# Side-chain substitutions in a minibinder against muscle fatty acid-binding protein

The target is the muscle fatty acid-binding protein of Culicomorpha.

Target sequence: MAVWEGKKYKLSDSSNFEEYMKELGVGFLTRKVGNSTYPTVELVKNDDGSFTLNTLSTFKNTSIKFKPGEEFDEETVDGRKVKSVCTFEGENKLVHDQKGDKPTQIVREFKEDEMTAVMTVNNVVCTREEFDEETVDGRKVKSVCTFEGENKLVHDQKGDKPTQIVREFKEDEMTAVMTVNNVVCTRTYKLAA

Starting sequence of the 63-residue minibinder: PRDVTGWSAEQILPFFERELKRNLDRGEYYMENGVSQGVLSAHQAKMARYVQYYIEMYEKALQ

Predicted starting complex, target first:
Amino acid sequence: MAVWEGKKYKLSDSSNFEEYMKELGVGFLTRKVGNSTYPTVELVKNDDGSFTLNTLSTFKNTSIKFKPGEEFDEETVDGRKVKSVCTFEGENKLVHDQKGDKPTQIVREFKEDEMTAVMTVNNVVCTREEFDEETVDGRKVKSVCTFEGENKLVHDQKGDKPTQIVREFKEDEMTAVMTVNNVVCTRTYKLAA
Amino acid sequence: PRDVTGWSAEQILPFFERELKRNLDRGEYYMENGVSQGVLSAHQAKMARYVQYYIEMYEKALQ
């Protein structure tokens, strides 16, 4: 079982992504969206020997399916429709070539706690580091979340010290009320203006 | 989305940045707190429509 099986890797840092996007011809506001999103990557081995690479974010979810070494049609995140090939170097290094007018290569190396993507177009190189979501804080606690109506989320954290967090979502703010052993903490979060 | 017809690119840009951050932050809270797929998908679709509109208006204002 490869180290990446069953893991999701959340983007934590980028180097040179703005210049990479400029080289691809991505428009100014679209680059602002790109620089503000933090997707999660998941690689899945399918039962038929093919692989699926999922990219999940608050903005957009995408998915590609491939067999190593076989060309497939891909619509890239920036909207190019290209022929692509994915190959593995060993078990944990995925080389993803996107052909076409602006050939790009994305080399993803999966490790136990992180994934690093090195993305190249022409001579512009971008590096992105993504960490396993389950190990970022080192804690695992069983939780149950239930909506009460459309805007109230009740989050029960089980364990030695059961904690309840009630979140109420409004247009411009969210209120979180935490309760543990009759101690109540209230925090108010405002959306950025 | 807010109607920005007739706005200059200079007016649209800071407004877009604030709206983008607000919606991305809300989406992060949804994902971290395990909202249903329906709620998350609706938020993603809404945000995509708003962002596309503002990008189009910004680009038109630059012409």
């Amino acid at each position: 079982m490869a180290v990446w099986e069953g893991k999701k890797y959340k983007l934590s840092d980028s180097s040179n992504f703005e210049e990479y996007m400029k080289e691809l011809g991505v428009g100014f506001l679209t680059r602002k969206v790109g620089n503000s999103t933090y997707p999660t990557v998941e690689l899945v081995k399918n039962d038929d020997g093919s692989f699926t690479l999922n990219t999940l974010s608050t903005f957009k979810n995408t998915s590609i399916k491939f067999k190593p070494g076989e060309e497939f049609d891909e619509e890239t995140v920036d909207g190019r429709k290209v022929k692509s090939v994915c190959t593995f170097e060993g078990e944990n290094k995925l080389v993803h070539d996107q052909k076409g007018d602006k050939p790009t290569q994305i080399v993803r190396e999966f490790k136990e706690d992180e994934m690093t993507a090195v993305m190249t177009v022409n001579n512009v190189v971008c590096t992105r580091e993504e960490f396993d979501e389950e190990t970022v804080d080192g804690r695992k606690v069983k939780s149950v979340c239930t909506f009460e109506g459309e805007n109230k989320l009740v989050h029960d954290q089980k364990g030695d010290k059961p904690t309840q967090i009630v979140r109420e979502f409004k247009e411009d703010e969210m209120t979180a009320v935490m309760t543990v052993n009759n101690v109540v903490c209230t925090r108010t979060y405002k959306l950025a203006a | 989305p807010r109607d920005v017809t007739g706005w200059s690119a200079e007016q649209i840009l800071p407004f877009f940045e604030r709206e983008l951050k607000r919606n991305l932050d809300r989406g992060e809270y949804y994902m971290e707190n395990g909202v249903s797929q329906g709620v998350l998908s609706a938020h993603q679709a809404k945000m995509a429509r708003y962002v596309q509109y503002y990008i189009e208006m910004y680009e038109k204002a630059l012409q």

All structures and binding effects described here are predicted by computation, and none has been measured.

## Gln52Lys

The first variant replaces Gln52, a residue of the binder's second helix that has no steady contact with the target. Our model suggests that Gln52Lys leaves recognition of the target essentially unchanged. The lysine also finds no lasting partner, so its positive charge probably has little to act on. The starting sequence remains the working design.

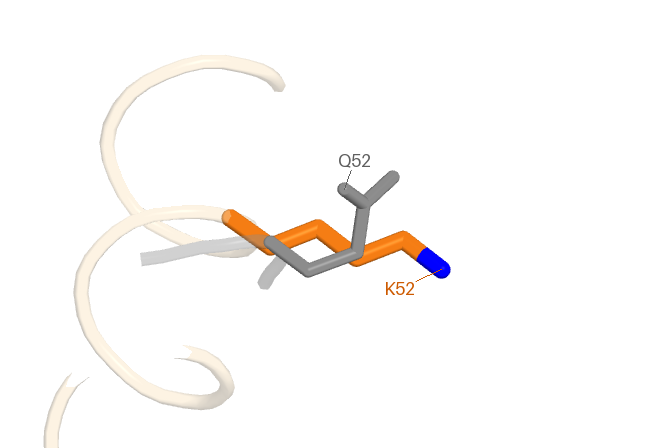
Gln52Lys, with no target residue near enough to draw; in all close-ups the old side chain is gray, the new one orange and target residues blue. Throughout, dashed lines are the polar contacts of just the one model drawn; a bond that most other predictions lack is treated as absent in the text.

## Arg26Met and Tyr29Phe

Both substitutions lie in the binder's first helix, where Arg26 has no steady contact and Tyr29 rests against target Phe169. Little effect on affinity is expected from the pair. Met26 takes over the contact with Phe169, Phe29 meets target Leu153, His155 and Arg167, and binder Asn33 gains packing on target Cys145 and His155, with a hydrogen bond to the latter. These additions bring no evident benefit, which suggests that this patch contributes little. Neither substitution is kept.

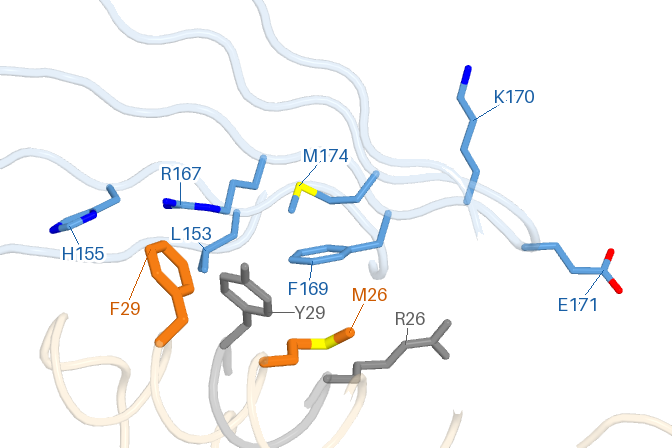
Arg26Met and Tyr29Phe beside target residues including Leu153, His155, Arg167 and Phe169.

## Phe16Met

Phe16, in the binder's first helix, lies against Leu29 and Val33 of a target helix. Phe16Met is classified as strongly affinity-reducing in the prediction. No reliable bound arrangement emerges, so the methionine's contacts are unknown. Methionine is hydrophobic too, but a flexible chain may be a poor replacement for a broad, rigid ring on these aliphatic side chains. Phe16 stays.

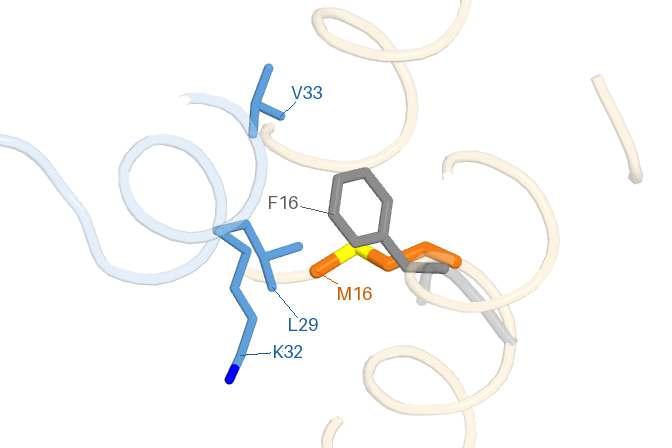
Phe16Met, laid onto the earlier design's pose, with target Leu29, Lys32 and Val33.

## Leu13Phe and Phe16Gln

This variant alters binder Phe16 together with Leu13, which sits one turn away and touches target Phe28 and Lys32. Predicted recognition of the target is much poorer, and the binder cannot be placed with confidence. The loss cannot be divided between the substitutions, although the preceding variant suggests that removing the ring at position 16 could be sufficient. Both are discarded.

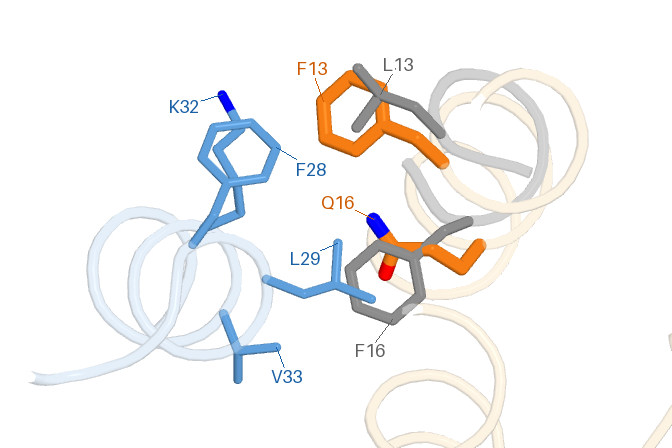
Leu13Phe and Phe16Gln with target Phe28, Leu29, Lys32 and Val33.

## Leu24Tyr and Glu28Asp

Farther along the binder's first helix, Leu24 contacts target Ser36 and Thr37, while Glu28 forms a salt bridge with target Lys10 and leans on Thr58. There is reason to expect that Leu24Tyr with Glu28Asp makes binding weaker. The modelled complex is too uncertain to supply new contacts. Tyrosine may be too large for the leucine's place, or the shorter aspartate may fail to reach the lysine; the variant does not separate these possibilities. The working design is unchanged.

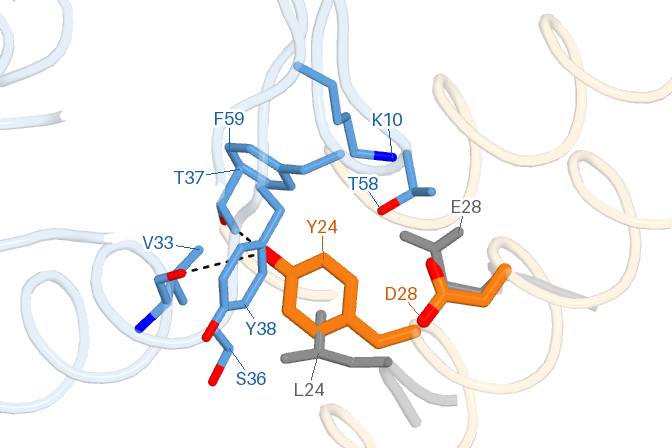
Leu24Tyr and Glu28Asp with target residues including Lys10, Ser36, Thr37 and Thr58.

## Met31Asn

Met31, also in the binder's first helix, packs against Thr58 in a target loop. Our model suggests that Met31Asn hinders recognition of the target, and it gives no dependable pose for the variant. Asparagine is shorter and more polar, and plausibly cannot cover the threonine as methionine does. Met31 is retained.

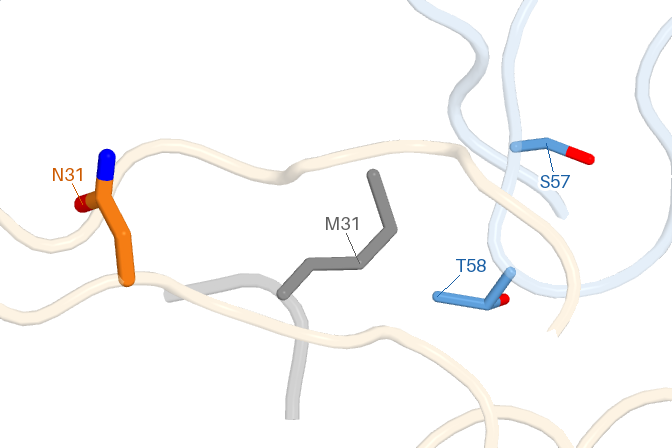
Met31Asn, laid onto the earlier design's pose, with target Ser57 and Thr58.

## Gly27Ala

Binder Gly27 lies one helical turn before Met31 and only grazes target Thr58. The predicted effect of Gly27Ala on affinity is beneficial. The new methyl group packs against Thr58, and binder Leu24 extends its contacts to target Thr58 and Phe59. Alanine probably fills a small gap against the loop, and its greater helix propensity may also steady this part of the binder. The variant becomes the working design.

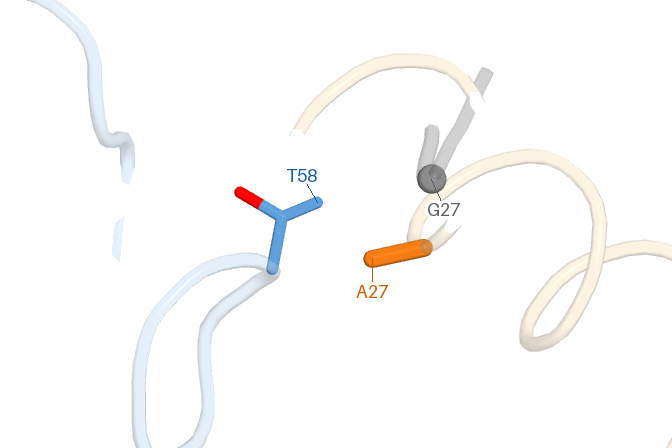
Gly27Ala with target Thr58.

## Gln44Phe

Gln44 meets the same target loop from the binder's second helix. It hydrogen-bonds to the backbone of Ser57 and to Asn61 in the adjoining strand, and packs against Phe59. The prediction classes Gln44Phe as strongly affinity-reducing, with no trustworthy placement of the binder. A phenyl ring cannot make the amide's hydrogen bonds, and its bulk may also crowd the loop. The working design keeps Gln44.

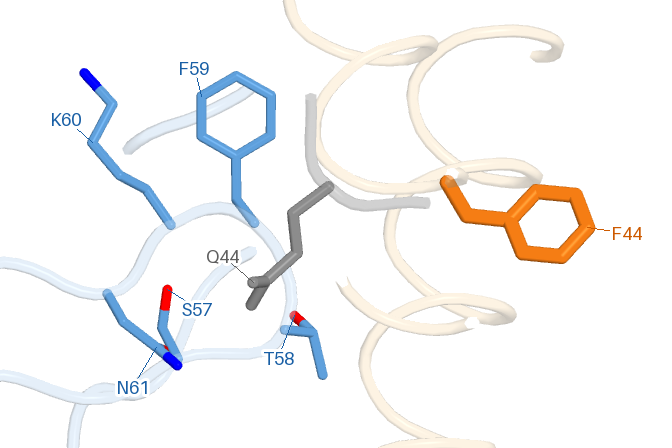
Gln44Phe, laid onto the earlier design's pose, with target Ser57, Thr58, Phe59, Lys60 and Asn61.

## Ala27His

The next variant replaces binder Ala27, whose methyl group rests on target Thr58. With Ala27His, modelled recognition of the target is far poorer. Histidine still touches Thr58, but the binder shifts: its Leu24 loses target Thr37, and its Met31 loses Ser57 and Thr58. Contacts gained by binder Phe16, Leu20 and Met47, with target Val33, Phe59 and Thr58 respectively, evidently do not compensate. Taken together, glycine, alanine and histidine suggest a space that fits a methyl group but not a ring. Ala27 stays.

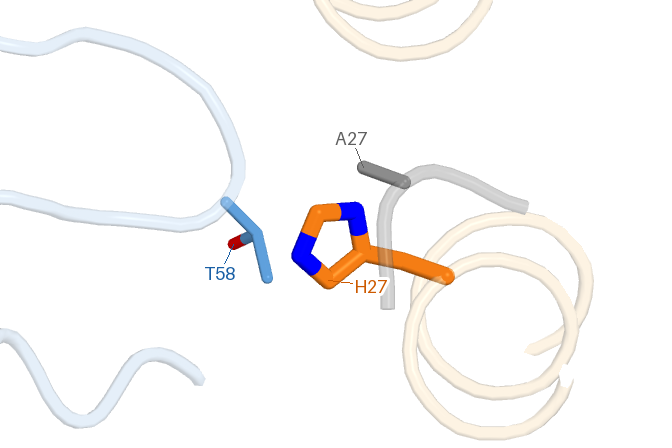
Ala27His with target Thr58.

## Leu13Val and Ile55Glu

Binder Leu13 touches target Phe28 and Lys32, while Ile55, in the binder's second helix, packs against target Leu29 and Thr30. There is reason to expect that Leu13Val with Ile55Glu makes binding stronger.

In a shifted pose, Val13 keeps only the Phe28 contact. Glu55 packs on target Gly27 and Leu29, and hydrogen-bonds to the backbone of Phe28, Leu29 and Thr30 as well as to the Thr30 side chain. Binder Phe16 and Leu20 now reach target Lys32, and binder Val51 reaches Thr30.

Target residues 28 to 30 begin a helix, where backbone NH groups lack the usual partners within the helix. A carboxylate can cap such an end, whereas isoleucine cannot. This is a plausible source of the gain, though the variant alone does not isolate it. Both substitutions enter the working design.

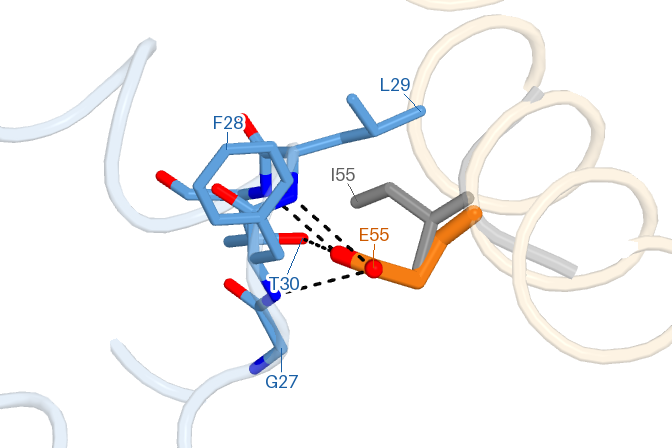
Ile55Glu with target Gly27, Phe28, Leu29 and Thr30, the old binder laid onto the new pose.

## Glu32Asp

Glu32, in the binder's first helix, has no lasting contact with the target. Our model suggests that Glu32Asp has little bearing on recognition. The pose moves, but the aspartate likewise remains without a partner, so shortening this acidic side chain probably costs nothing at the interface. It is not adopted.

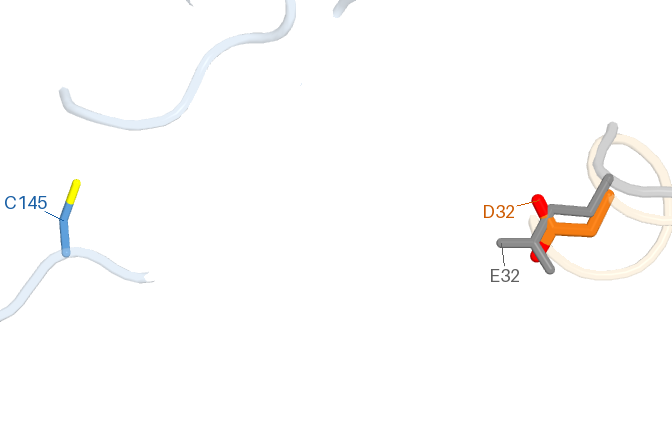
Glu32Asp with target Cys145.

## Arg22Asp and Glu55Gln

In the working design, Arg22 of the binder's first helix has no steady target contact, while Glu55 caps the target helix and packs on its Leu29 and the preceding Gly27. No appreciable effect on affinity is expected from Arg22Asp with Glu55Gln. The pose shifts, and Asp22 stays unengaged. Gln55 loses the packing on Leu29 but preserves the hydrogen bonds to the backbone of target residues 28 to 30 and to the Thr30 side chain. Unless the two substitutions offset each other, hydrogen bonding appears to matter more at position 55 than negative charge. Arg22 and Glu55 remain.

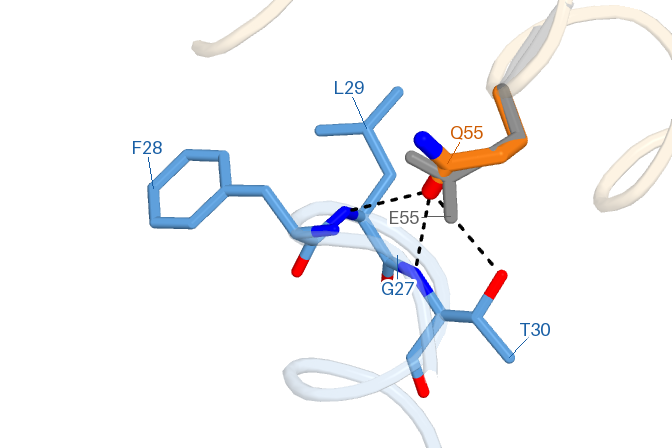
Glu55Gln with target Gly27, Phe28, Leu29 and Thr30, the old binder laid onto the new pose.

## Gln44Gly and Ala48Met

In the binder's second helix, Gln44 bonds to target Ser57 and Asn61 and packs on Phe59, which binder Ala48 only brushes. The pair Gln44Gly and Ala48Met is predicted to be affinity-reducing. Gly44 forms none of those hydrogen bonds and scarcely reaches Phe59, while Met48 makes only glancing contact with target Val33. As the binder moves, its Leu24 loses target Thr37 and its Met31 loses Ser57. Loss of the amide would explain both this variant and Gln44Phe, although the larger residue at position 48 may contribute here. Neither change is carried forward.

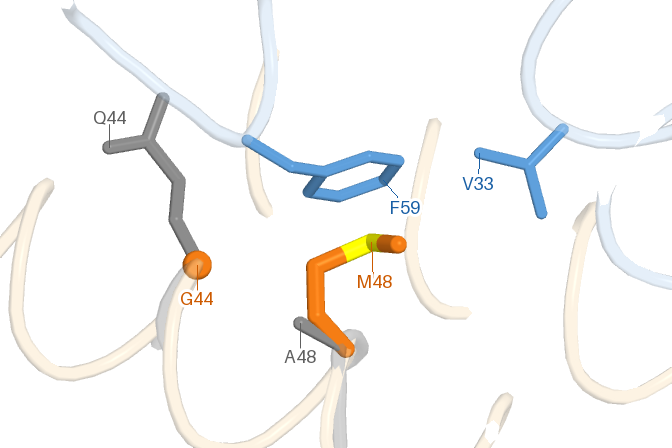
Gln44Gly and Ala48Met with target Val33 and Phe59, the old binder laid onto the new pose.

## Arg18Lys

Arg18 lies in the binder's first helix without a consistent target partner. In the Arg18Lys variant, predicted recognition of the target is intact. The pose changes, but lysine keeps the positive charge and also makes no steady contact, which probably explains the indifference. The working design retains arginine.

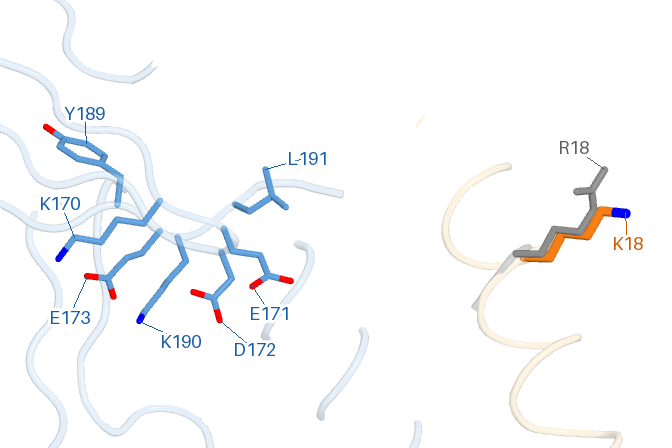
Arg18Lys with target residues including Lys170, Glu171, Asp172 and Glu173.

## Val13Leu

Binder Val13 touches target Phe28, and Val13Leu restores the starting residue while leaving Glu55 in place. There is reason to expect that this makes binding neither much stronger nor much weaker. Leu13 regains target Lys32, but in the shifted pose binder Phe16 and Leu20 lose it, so the contact seems merely to change hands. Since leucine and valine perform alike here, the earlier predicted gain from Leu13Val with Ile55Glu can be attributed mainly to Glu55. Val13 is kept.

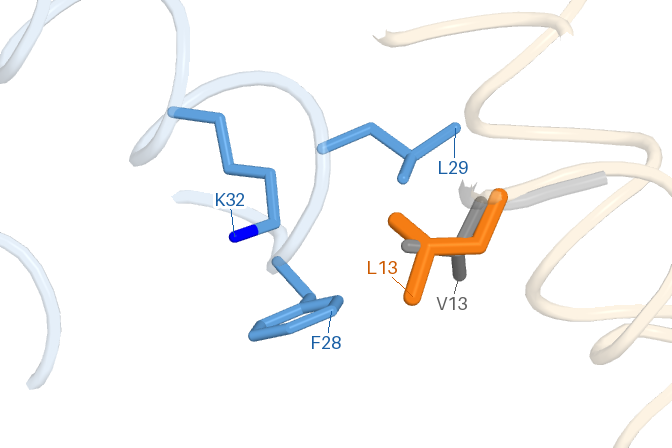
Val13Leu with target Phe28, Leu29 and Lys32.

## The resulting design and the preferences of the target

The best design carries Leu13Val, Gly27Ala and Ile55Glu. It is predicted to bind far better than the starting design, and its interface is modelled with confidence.

Final sequence: PRDVTGWSAEQIVPFFERELKRNLDRAEYYMENGVSQGVLSAHQAKMARYVQYYEEMYEKALQ

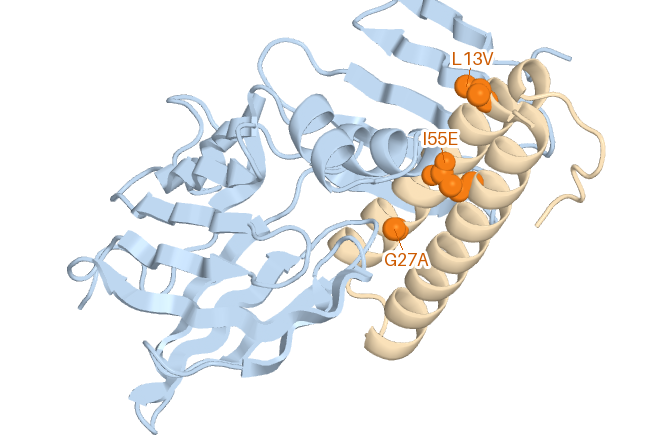
The final complex, with the target pale blue, the binder pale orange and the side chains that differ from the start as orange spheres.

The predictions favor a binder that grips two neighbouring features of the target. The first is the helix from Phe28 to Ser36. Its side is covered by hydrophobic binder residues: an aromatic ring at position 16, valine or leucine at 13, and Leu20, Val51 and Tyr58, although these last three were never varied. Binder Glu17, also unvaried, forms a salt bridge with target Lys32. At the start of the helix, the exposed backbone favors a hydrogen-bond acceptor at binder position 55, either glutamate or apparently glutamine, over isoleucine.

The second feature is the target loop from Ser57 to Phe59, together with Asn61. Here the predictions favor a small alanine at binder position 27, a long nonpolar methionine at 31 and the hydrogen-bonding glutamine at 44, with Leu24 and Met47 supplying further packing.

The changes to avoid are loss of the ring at position 16, a bulky side chain at 27, a short polar one at 31, removal of the amide at 44, and the combination of Leu24Tyr with Glu28Asp. The substitutions tried at binder positions 18, 22, 26, 29, 32 and 52 offer no predicted advantage, even where they add contacts.